The target is segregation and condensation protein B from an Oscillospiraceae bacterium.

Target sequence: MKEPERTAIIEALLFALAEPIEAEKISEVVGCEVGEAVSAIEKLKTKLERENRGIRILKLAGRYQMSTADEFKEYVEKALDNRRNTPLSQAALEVLSIIAYNQPVSRSFIDRIRGVDSSSSVSNLLSKDLITEAGRLDLPGRPVSFKTTDTFLRCFGLSDLTQLPPVHQENLEFSDASSTEGGEETV

Starting minibinder: MEDEEDEKLERQLEESKKKAKEYYKRYKEAVKNGENYLEILAMLLYYYFRYIAAKAELRRRRRRRR

Predicted structure:
Amino acid sequence: MKEPERTAIIEALLFALAEPIEAEKISEVVGCEVGEAVSAIEKLKTKLERENRGIRILKLAGRYQMSTADEFKEYVEKALDNRRNTPLSQAALEVLSIIAYNQPVSRSFIDRIRGVDSSSSVSNLLSKDLITEAGRLDLPGRPVSFKTTDTFLRCFGLSDLTQLPPVHQENLEFSDASSTEGGEETV
Amino acid sequence: MEDEEDEKLERQLEESKKKAKEYYKRYKEAVKNGENYLEILAMLLYYYFRYIAAKAELRRRRRRRR
């Protein structure tokens, strides 16, 4: 395989892939030695930097990823929807924390805990794919419930929900409006 | 006594509120700078939940006393 063709293939792979990839895997796909893949990637990386291109190759922990140049961040962010590049609001984080620690939960449960209407925050989290509908609860009115998504885990750097810091038992009891036995009998 | 539980909840409320504000500031700065904020987010969720839980329980206990 000729070097210019190898470089073009690698550029296409890095552009098409959304996540970091090892040079070894790139060499397997391209059908070349790892050293040849590394040489081509590093040459491309240097060329993009020297030419002040809008796209760069980042090397992170031995992996390569194509990304937009950081010095153009303002332009890229301006062109993108603010919801995608804006930090979550305090209200959204409150709602998200309730869902993350108590899922599956209804909107009314969230509203009760927060003491305010959470409809806009729930809609915002849905639009960001941080939460999703988790079916209907077996309660009067059969309300829709919500849970966190795989996108939430990825965005929060969690392998699974058990990596969230644990909470005290009183917080669990608080989420139910009364003690189990006393509240149910109403004596 | 229930007054001692209220004081414990009030301390939890104030501590978690302070921590949540601190982590939220760091989170906003990390997002703005394109920095890694993953550990900040996990702590933010934790402190927001502790804050909201304490606040809601104090509100519930005050209603029961009226």
């Amino acid at each position: 395989m000729k070097e210019p063709e190898r470089t073009a293939i690698i550029e296409a792979l890095l552009f098409a892939l959304a996540e970091p990839i090892e040079a070894e895997k790139i060499s397997e796909v391209v059908g070349c030695e790892v050293g040849e893949a590394v040489s081509a990637i590093e040459k491309l990386k240097t060329k993009l930097e020297r030419e002040n291109r809008g796209i760069r190759i980042l090397k992170l922990a031995g992996r390569y990823q194509m990304s937009t140049a950081d010095e153009f961040k303002e332009y890229v962010e301006k062109a993108l929807d603010n919801r995608r590049n804006t930090p979550l609001s305090q209200a959204a984080l409150e709602v998200l924390s309730i869902i993350a620690y108590n899922q599956p939960v209804s909107r009314s449960f969230i509203d009760r805990i927060r003491g305010v209407d959470s409809s806009s925050s729930v809609s915002n989290l849905l639009s960001k794919d941080l939460i999703t509908e988790a079916g209907r609860l077996d309660l009067p009115g059969r309300p829709v419930s919500f849970k966190t998504t795989d996108t939430f885990l990825r965005c929060f750097g969690l392998s699974d929900l058990t990596q969230l810091p644990p909470v005290h038992q009183e917080n669990l009891e608080f989420s139910d409006a009364s003690s189990t036995e006393g509240g149910e009998e109403t004596v | 006594m229930e007054d001692e539980e209220d004081e414990k909840l009030e301390r939890q409320l104030e501590e978690s509120k302070k921590k949540a504000k601190e982590y939220y500031k760091r989170y906003k700065e990390a997002v703005k700078n394109g920095e890694n904020y993953l550990e900040i987010l996990a702590m933010l969720l934790y402190y927001y939940f502790r804050y909201i839980a304490a606040k809601a329980e104090l509100r519930r206990r005050r209603r029961r006393r009226r």

All structures and binding outcomes here are predicted by computation, and none has been measured.

## Design 1

What happens when the starting binder, the first parent, takes Lys8 to Thr and Gln12 to Arg?

Predicted affinity hardly moves, and the parent stays. Position 8, on the first helix, has no steady contact either way. Position 12 trades a hydrogen bond to the target's Asn171 for a salt bridge with Glu170, apparently an even exchange.

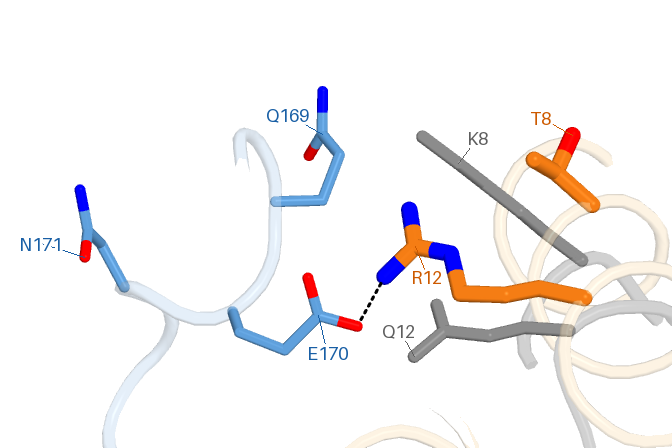
Gln12 to Arg and Lys8 to Thr, with target Gln169, Glu170 and Asn171; old side chains are gray, new ones orange and target residues blue. These views use one predicted model apiece and draw its polar contacts as dashes; the description keeps to bonds found in a majority of the models.

## Design 2

How does Lys28 to Gly, in the first helix, affect the binder?

Computed binding goes down, so the edit is dropped. Lys28 rests against the target's Pro87, while the glycine version cannot be placed reliably. Glycine has no side chain to cover the proline and tends to loosen helices, and either effect could contribute.

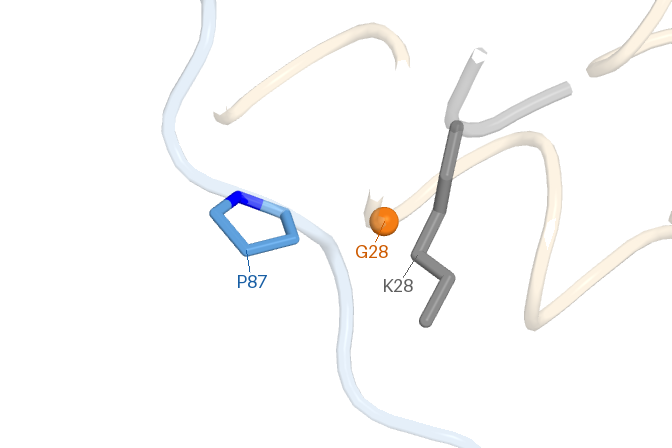
Lys28 to Gly, with target Pro87.

## Design 3

What follows from combining Gln12 to Tyr, Lys32 to His and Phe49 to Leu?

This is a poorer predicted binder, and the parent remains. In the parent, Gln12 hydrogen-bonds to the target's Asn171, Lys32 has no steady partner, and Phe49 on the second helix lies against target Ser97, Tyr101, Asn102 and Val167. Losing that ring is a plausible cause, but the new pose is uncertain and the edits cannot be separated.

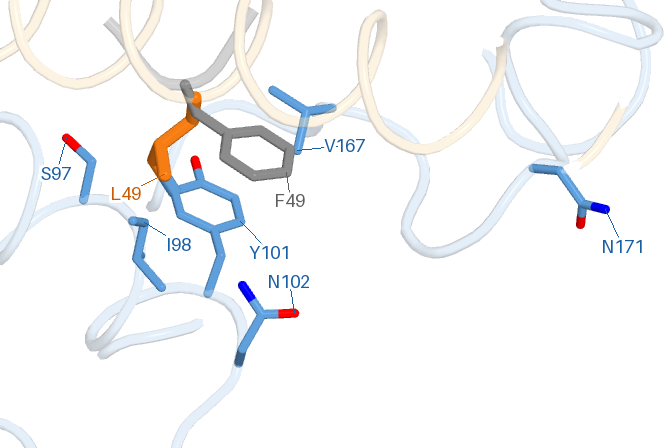
Phe49 to Leu, with target Ser97, Tyr101, Asn102 and Val167.

## Design 4

What does Phe49 to Tyr do on its own?

Predicted affinity increases, and this design becomes the parent. The ring still meets the target's Ser97, Tyr101 and Val167, now reaches Ile98, and forms a hydrogen bond with Asn102. Tyrosine probably suits this partly polar site because it keeps the aromatic surface while offering a hydroxyl to the asparagine.

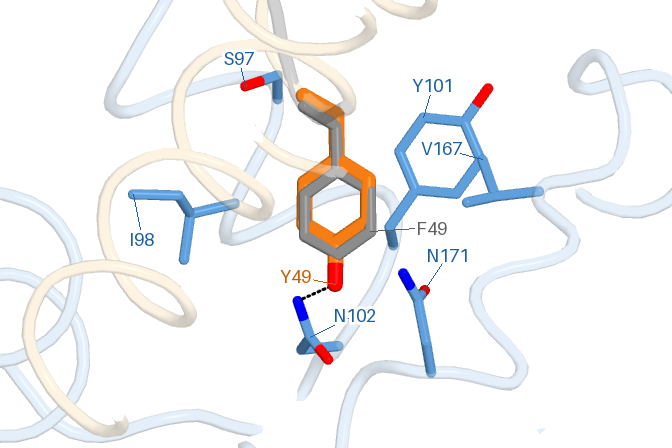
Phe49 to Tyr, with target Ser97, Ile98, Tyr101, Asn102 and Val167.

## Design 5

How does the binder fare with Tyr27 to Val, Leu38 to Gln and Tyr49 to Asn?

It is expected to be a much weaker binder and is set aside. No dependable pose emerges. The edits replace Tyr27, which touches the target's Pro87 and hydrogen-bonds to the Leu88 backbone, Leu38, which lies on target Phe156 and Gly157, and the Tyr49 ring. With separate patches disturbed together, no single edit can be blamed.

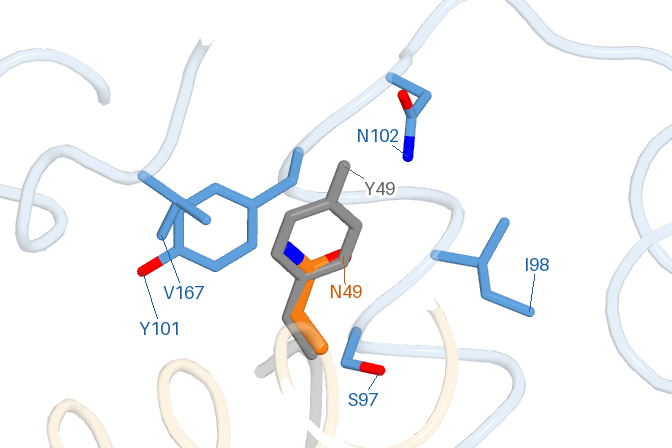
Tyr49 to Asn, with target Ser97, Ile98, Tyr101, Asn102 and Val167.

## Design 6

What comes of pairing Tyr48 to Ser with Tyr49 to Asn?

Computed binding goes down sharply, leaving the parent in place. Tyr48 covers the target's Gln90, Leu93 and Glu94, whereas serine only grazes Ser97. Asn49 keeps contact with target Tyr101 alone and lacks the hydrogen bond to Asn102. These short side chains probably leave the middle of the interface underfilled.

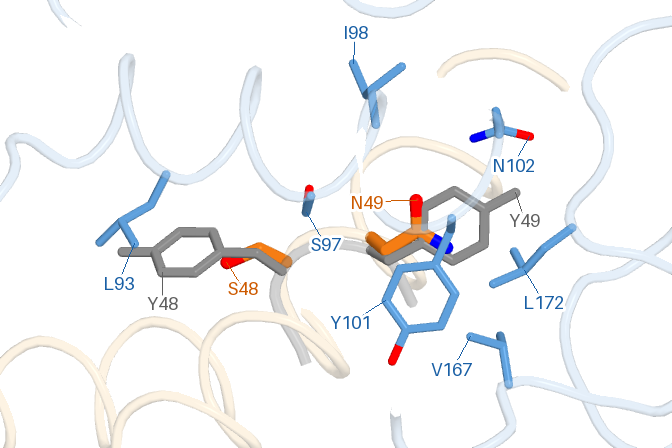
Tyr48 to Ser and Tyr49 to Asn, with target Leu93, Ser97, Tyr101 and Asn102.

## Design 7

Does Lys8 to Arg alter predicted binding?

It stays about level, and the parent is kept. Neither side chain holds a steady contact with the target, and both are positively charged, so the interface likely sees little difference.

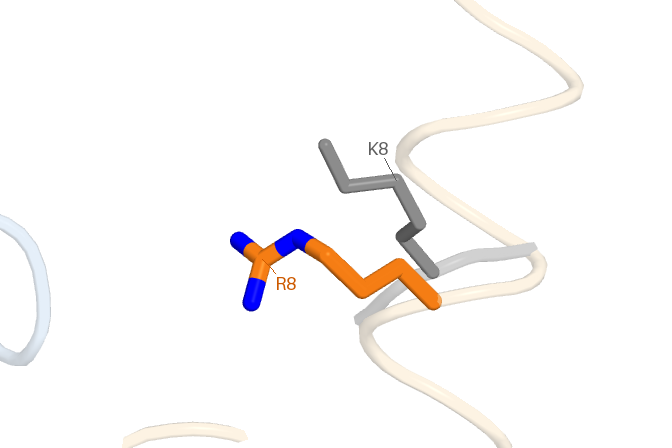
Lys8 to Arg, with no target residue close enough to be drawn.

## Design 8

What is the effect of Leu45 to Asn together with Tyr49 to Phe?

Predicted affinity decreases steeply, and neither edit is kept. In the parent, Leu45 nestles among the target's Leu96, Ser97, Phe152 and Phe156. The new design has no trustworthy pose, but a polar amide would seem poorly matched to that largely hydrophobic pocket. Phe49 also undoes the gain of design 4.

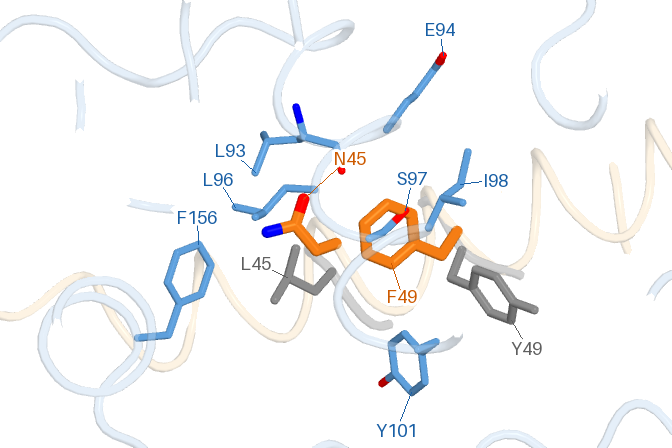
Leu45 to Asn and Tyr49 to Phe, laid onto the parent's pose, with target Leu96, Ser97, Tyr101 and Phe156.

## Design 9

Where do Gln12 to Glu, Leu45 to Met and Tyr46 to Val leave the design?

It scores below the parent in predicted binding and is not carried forward. Met45 retains leucine's target partners, and Glu12 merely brushes the target's Gln169. Tyr46 spans target Pro165 and Val167, but valine reaches only Pro165. That shorter reach may matter, though the binder's Leu38 and Ala56 also lose contact with target Gly157 and Phe174, respectively.

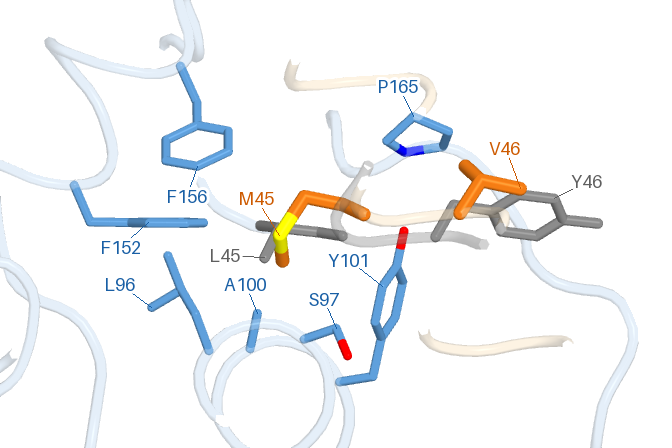
Leu45 to Met and Tyr46 to Val, with target Leu96, Phe152, Phe156 and Pro165.

## Design 10

What happens with Tyr27 to Ile alone?

The result is a far poorer predicted binder, so Tyr27 stays. Isoleucine keeps neither the contact with the target's Pro87 nor the hydrogen bond to the Leu88 backbone. The binder's Tyr24 loses its own bond to that backbone, and Lys28 leaves Pro87. Tyr27 therefore seems to hold this stretch of the first helix against the target loop.

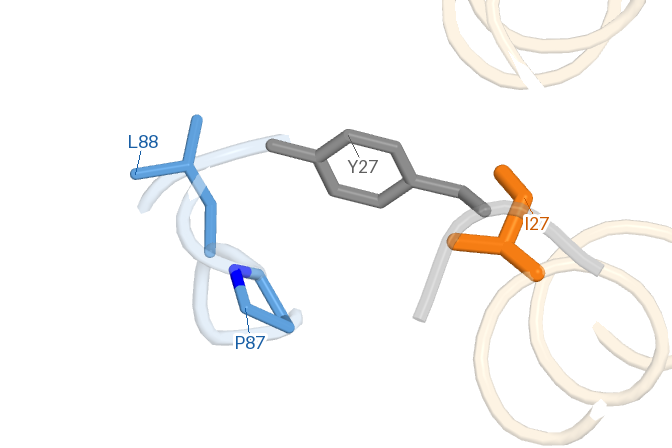
Tyr27 to Ile, with target Pro87 and Leu88.

## Design 11

How do Leu9 to Ile, Leu41 to Tyr and Tyr46 to Arg perform together?

Computed binding goes down a long way, and the parent stands. Position 9 only skims the target's Asn171 either way. Tyr41 adds target Cys155 to its Phe156 contact, while Arg46 keeps Pro165, gives up Val167 and hydrogen-bonds to the Pro166 backbone. The binder's Ala56 leaves target Ile113 and Phe174. These mixed changes do not readily explain so large a drop.

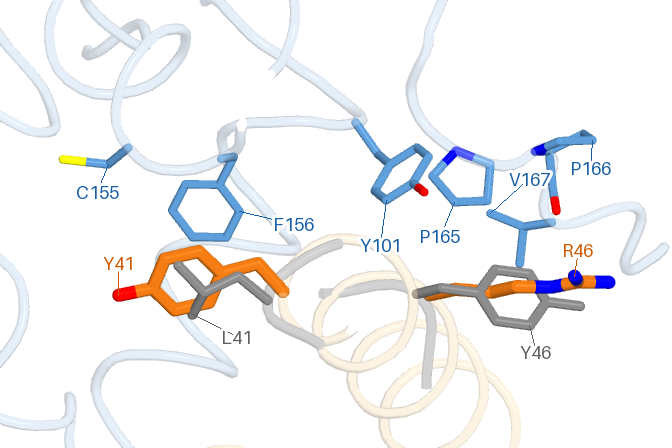
Leu41 to Tyr and Tyr46 to Arg, with target Cys155, Phe156, Pro165, Pro166 and Val167.

## Design 12

What results from Glu5 to Met, Leu38 to Ser and Ala42 to Leu?

This design is expected to be a stronger binder, and all three edits enter the parent. Position 5 has no steady contact before or after. Ser38 stays against the target's Phe156, gives up Gly157 and hydrogen-bonds to the Cys155 backbone. Where Ala42 scarcely reaches the target, leucine settles against Leu158 and Pro165. Both the new bond and the fuller hydrophobic packing could help, but neither is tested alone.

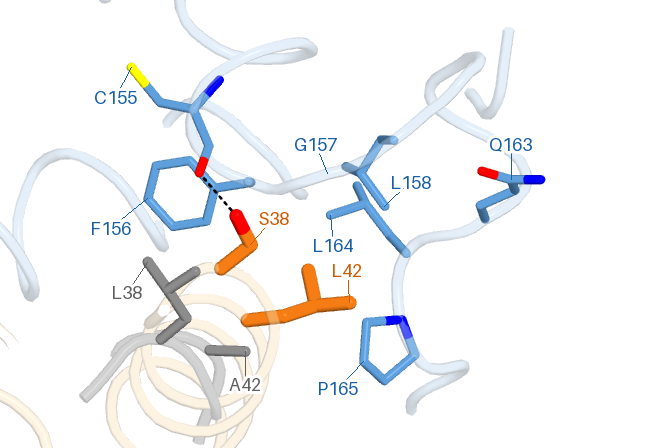
Leu38 to Ser and Ala42 to Leu, with target Cys155, Phe156, Leu158 and Pro165.

## Design 13

What do Leu45 to Pro, Ala56 to Ser and Arg59 to Asn do to the binder?

Predicted affinity decreases greatly, and the edits are discarded. Pro45 loses the target's Leu96 and Phe152, Ser56 only just reaches Ile113, and Asn59 lacks arginine's hydrogen bonds to the backbone of target Arg112 and Ile113. The binder shifts, and its Ser38 lets go of target Cys155. Proline may distort the second helix, although the other edits could share the blame.

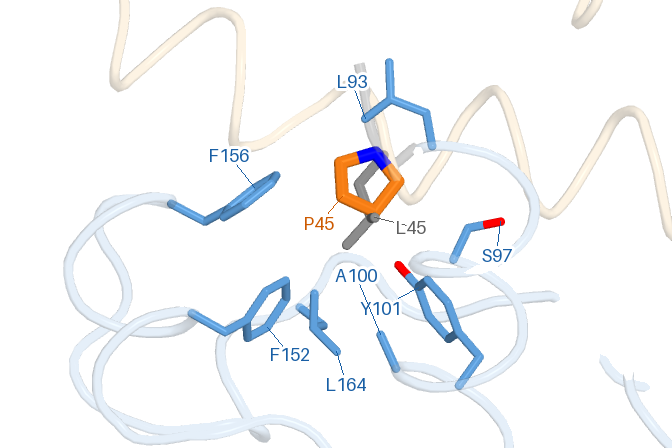
Leu45 to Pro, with target Ser97, Phe152 and Phe156.

## Design 14

How does Tyr24 to Asn with Tyr49 to Phe compare with the parent?

It is a poorer predicted binder, so both tyrosines remain. Tyr24 hydrogen-bonds to the target's Leu88 backbone and lies against Gln90 and Leu93, whereas asparagine makes no lasting contact. Phe49 keeps most of its packing but loses the bond to target Asn102. Design 4 suggests that this costs something, so the share due to Asn24 is unclear.

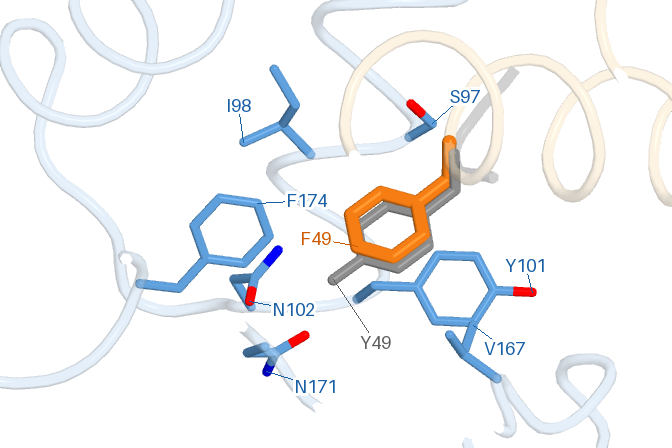
Tyr49 to Phe, with target Ser97, Ile98, Tyr101, Asn102 and Val167.

## Design 15

What is the outcome of Lys8 to Arg plus Tyr48 to Lys?

Computed binding goes up, making this the parent. Arg8 has no steady contact and makes little difference alone in design 7, which points to position 48. Lys48 hydrogen-bonds to the target's Gln90 and stays against Glu94, while the binder's Leu44 picks up the Leu93 contact that tyrosine gives up. A long, positively charged side chain plausibly suits these polar and acidic neighbors.

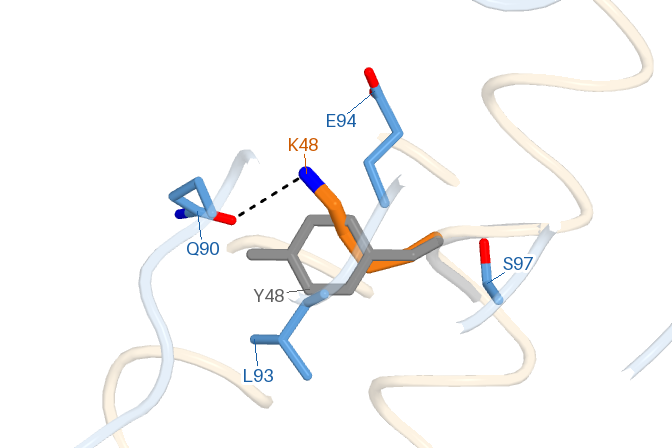
Tyr48 to Lys, with target Gln90, Leu93, Glu94 and Ser97.

## Design 16

What does Tyr49 to Met do to the design?

It scores far below the parent in predicted affinity, so tyrosine is retained. Methionine still touches the target's Ser97, Tyr101 and Val167 but loses Ile98 and the hydrogen bond to Asn102. The binder moves, with its Leu42 leaving target Phe156 and its Ile52 leaving Ile113 and Arg114. A flexible chain apparently cannot seat the helix as an aromatic ring does.

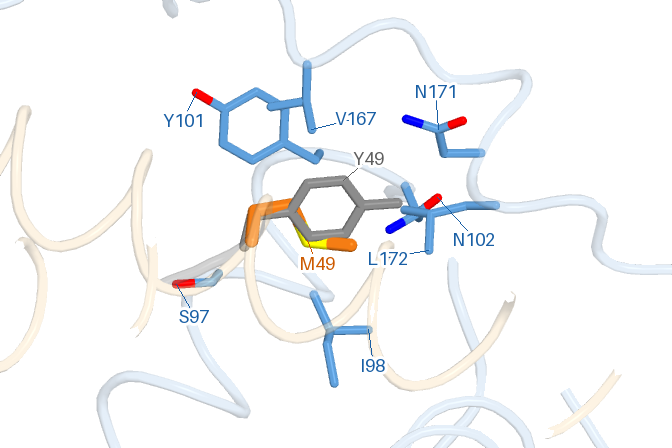
Tyr49 to Met, with target Ser97, Ile98, Tyr101, Asn102 and Val167.

## What the predictions favor

Design 15 is the best overall and a far better predicted binder than the start. It carries Glu5 to Met, Lys8 to Arg, Leu38 to Ser, Ala42 to Leu, Tyr48 to Lys and Phe49 to Tyr.

Final sequence: MEDEMDERLERQLEESKKKAKEYYKRYKEAVKNGENYSEILLMLLYYKYRYIAAKAELRRRRRRRR

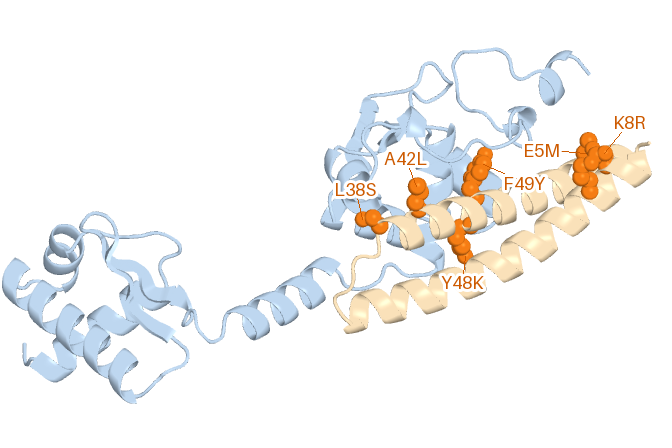
The final complex, with the target pale blue, the binder pale orange and side chains that differ from the start as orange spheres.

The predictions most clearly favor tyrosine at binder positions 27 and 49, where a ring can both pack and hydrogen-bond, to the target's Leu88 backbone and Asn102 respectively. Lys28 against target Pro87 is preferred to glycine, and lysine appears to suit position 48 beside target Gln90 and Glu94.

Evidence from combined edits supports hydrophobic Leu41, Leu42 and Leu45 around the target's Phe156, and Tyr46 across its Pro165 and Val167. It also supports keeping Tyr24, Ser38 and Arg59 as hydrogen-bond partners for the target backbone. Binder positions 8 and 12 seem more forgiving.

The edits to avoid are those that remove the ring at 27 or 49, put glycine at 28 or, less certainly, place asparagine or proline at 45.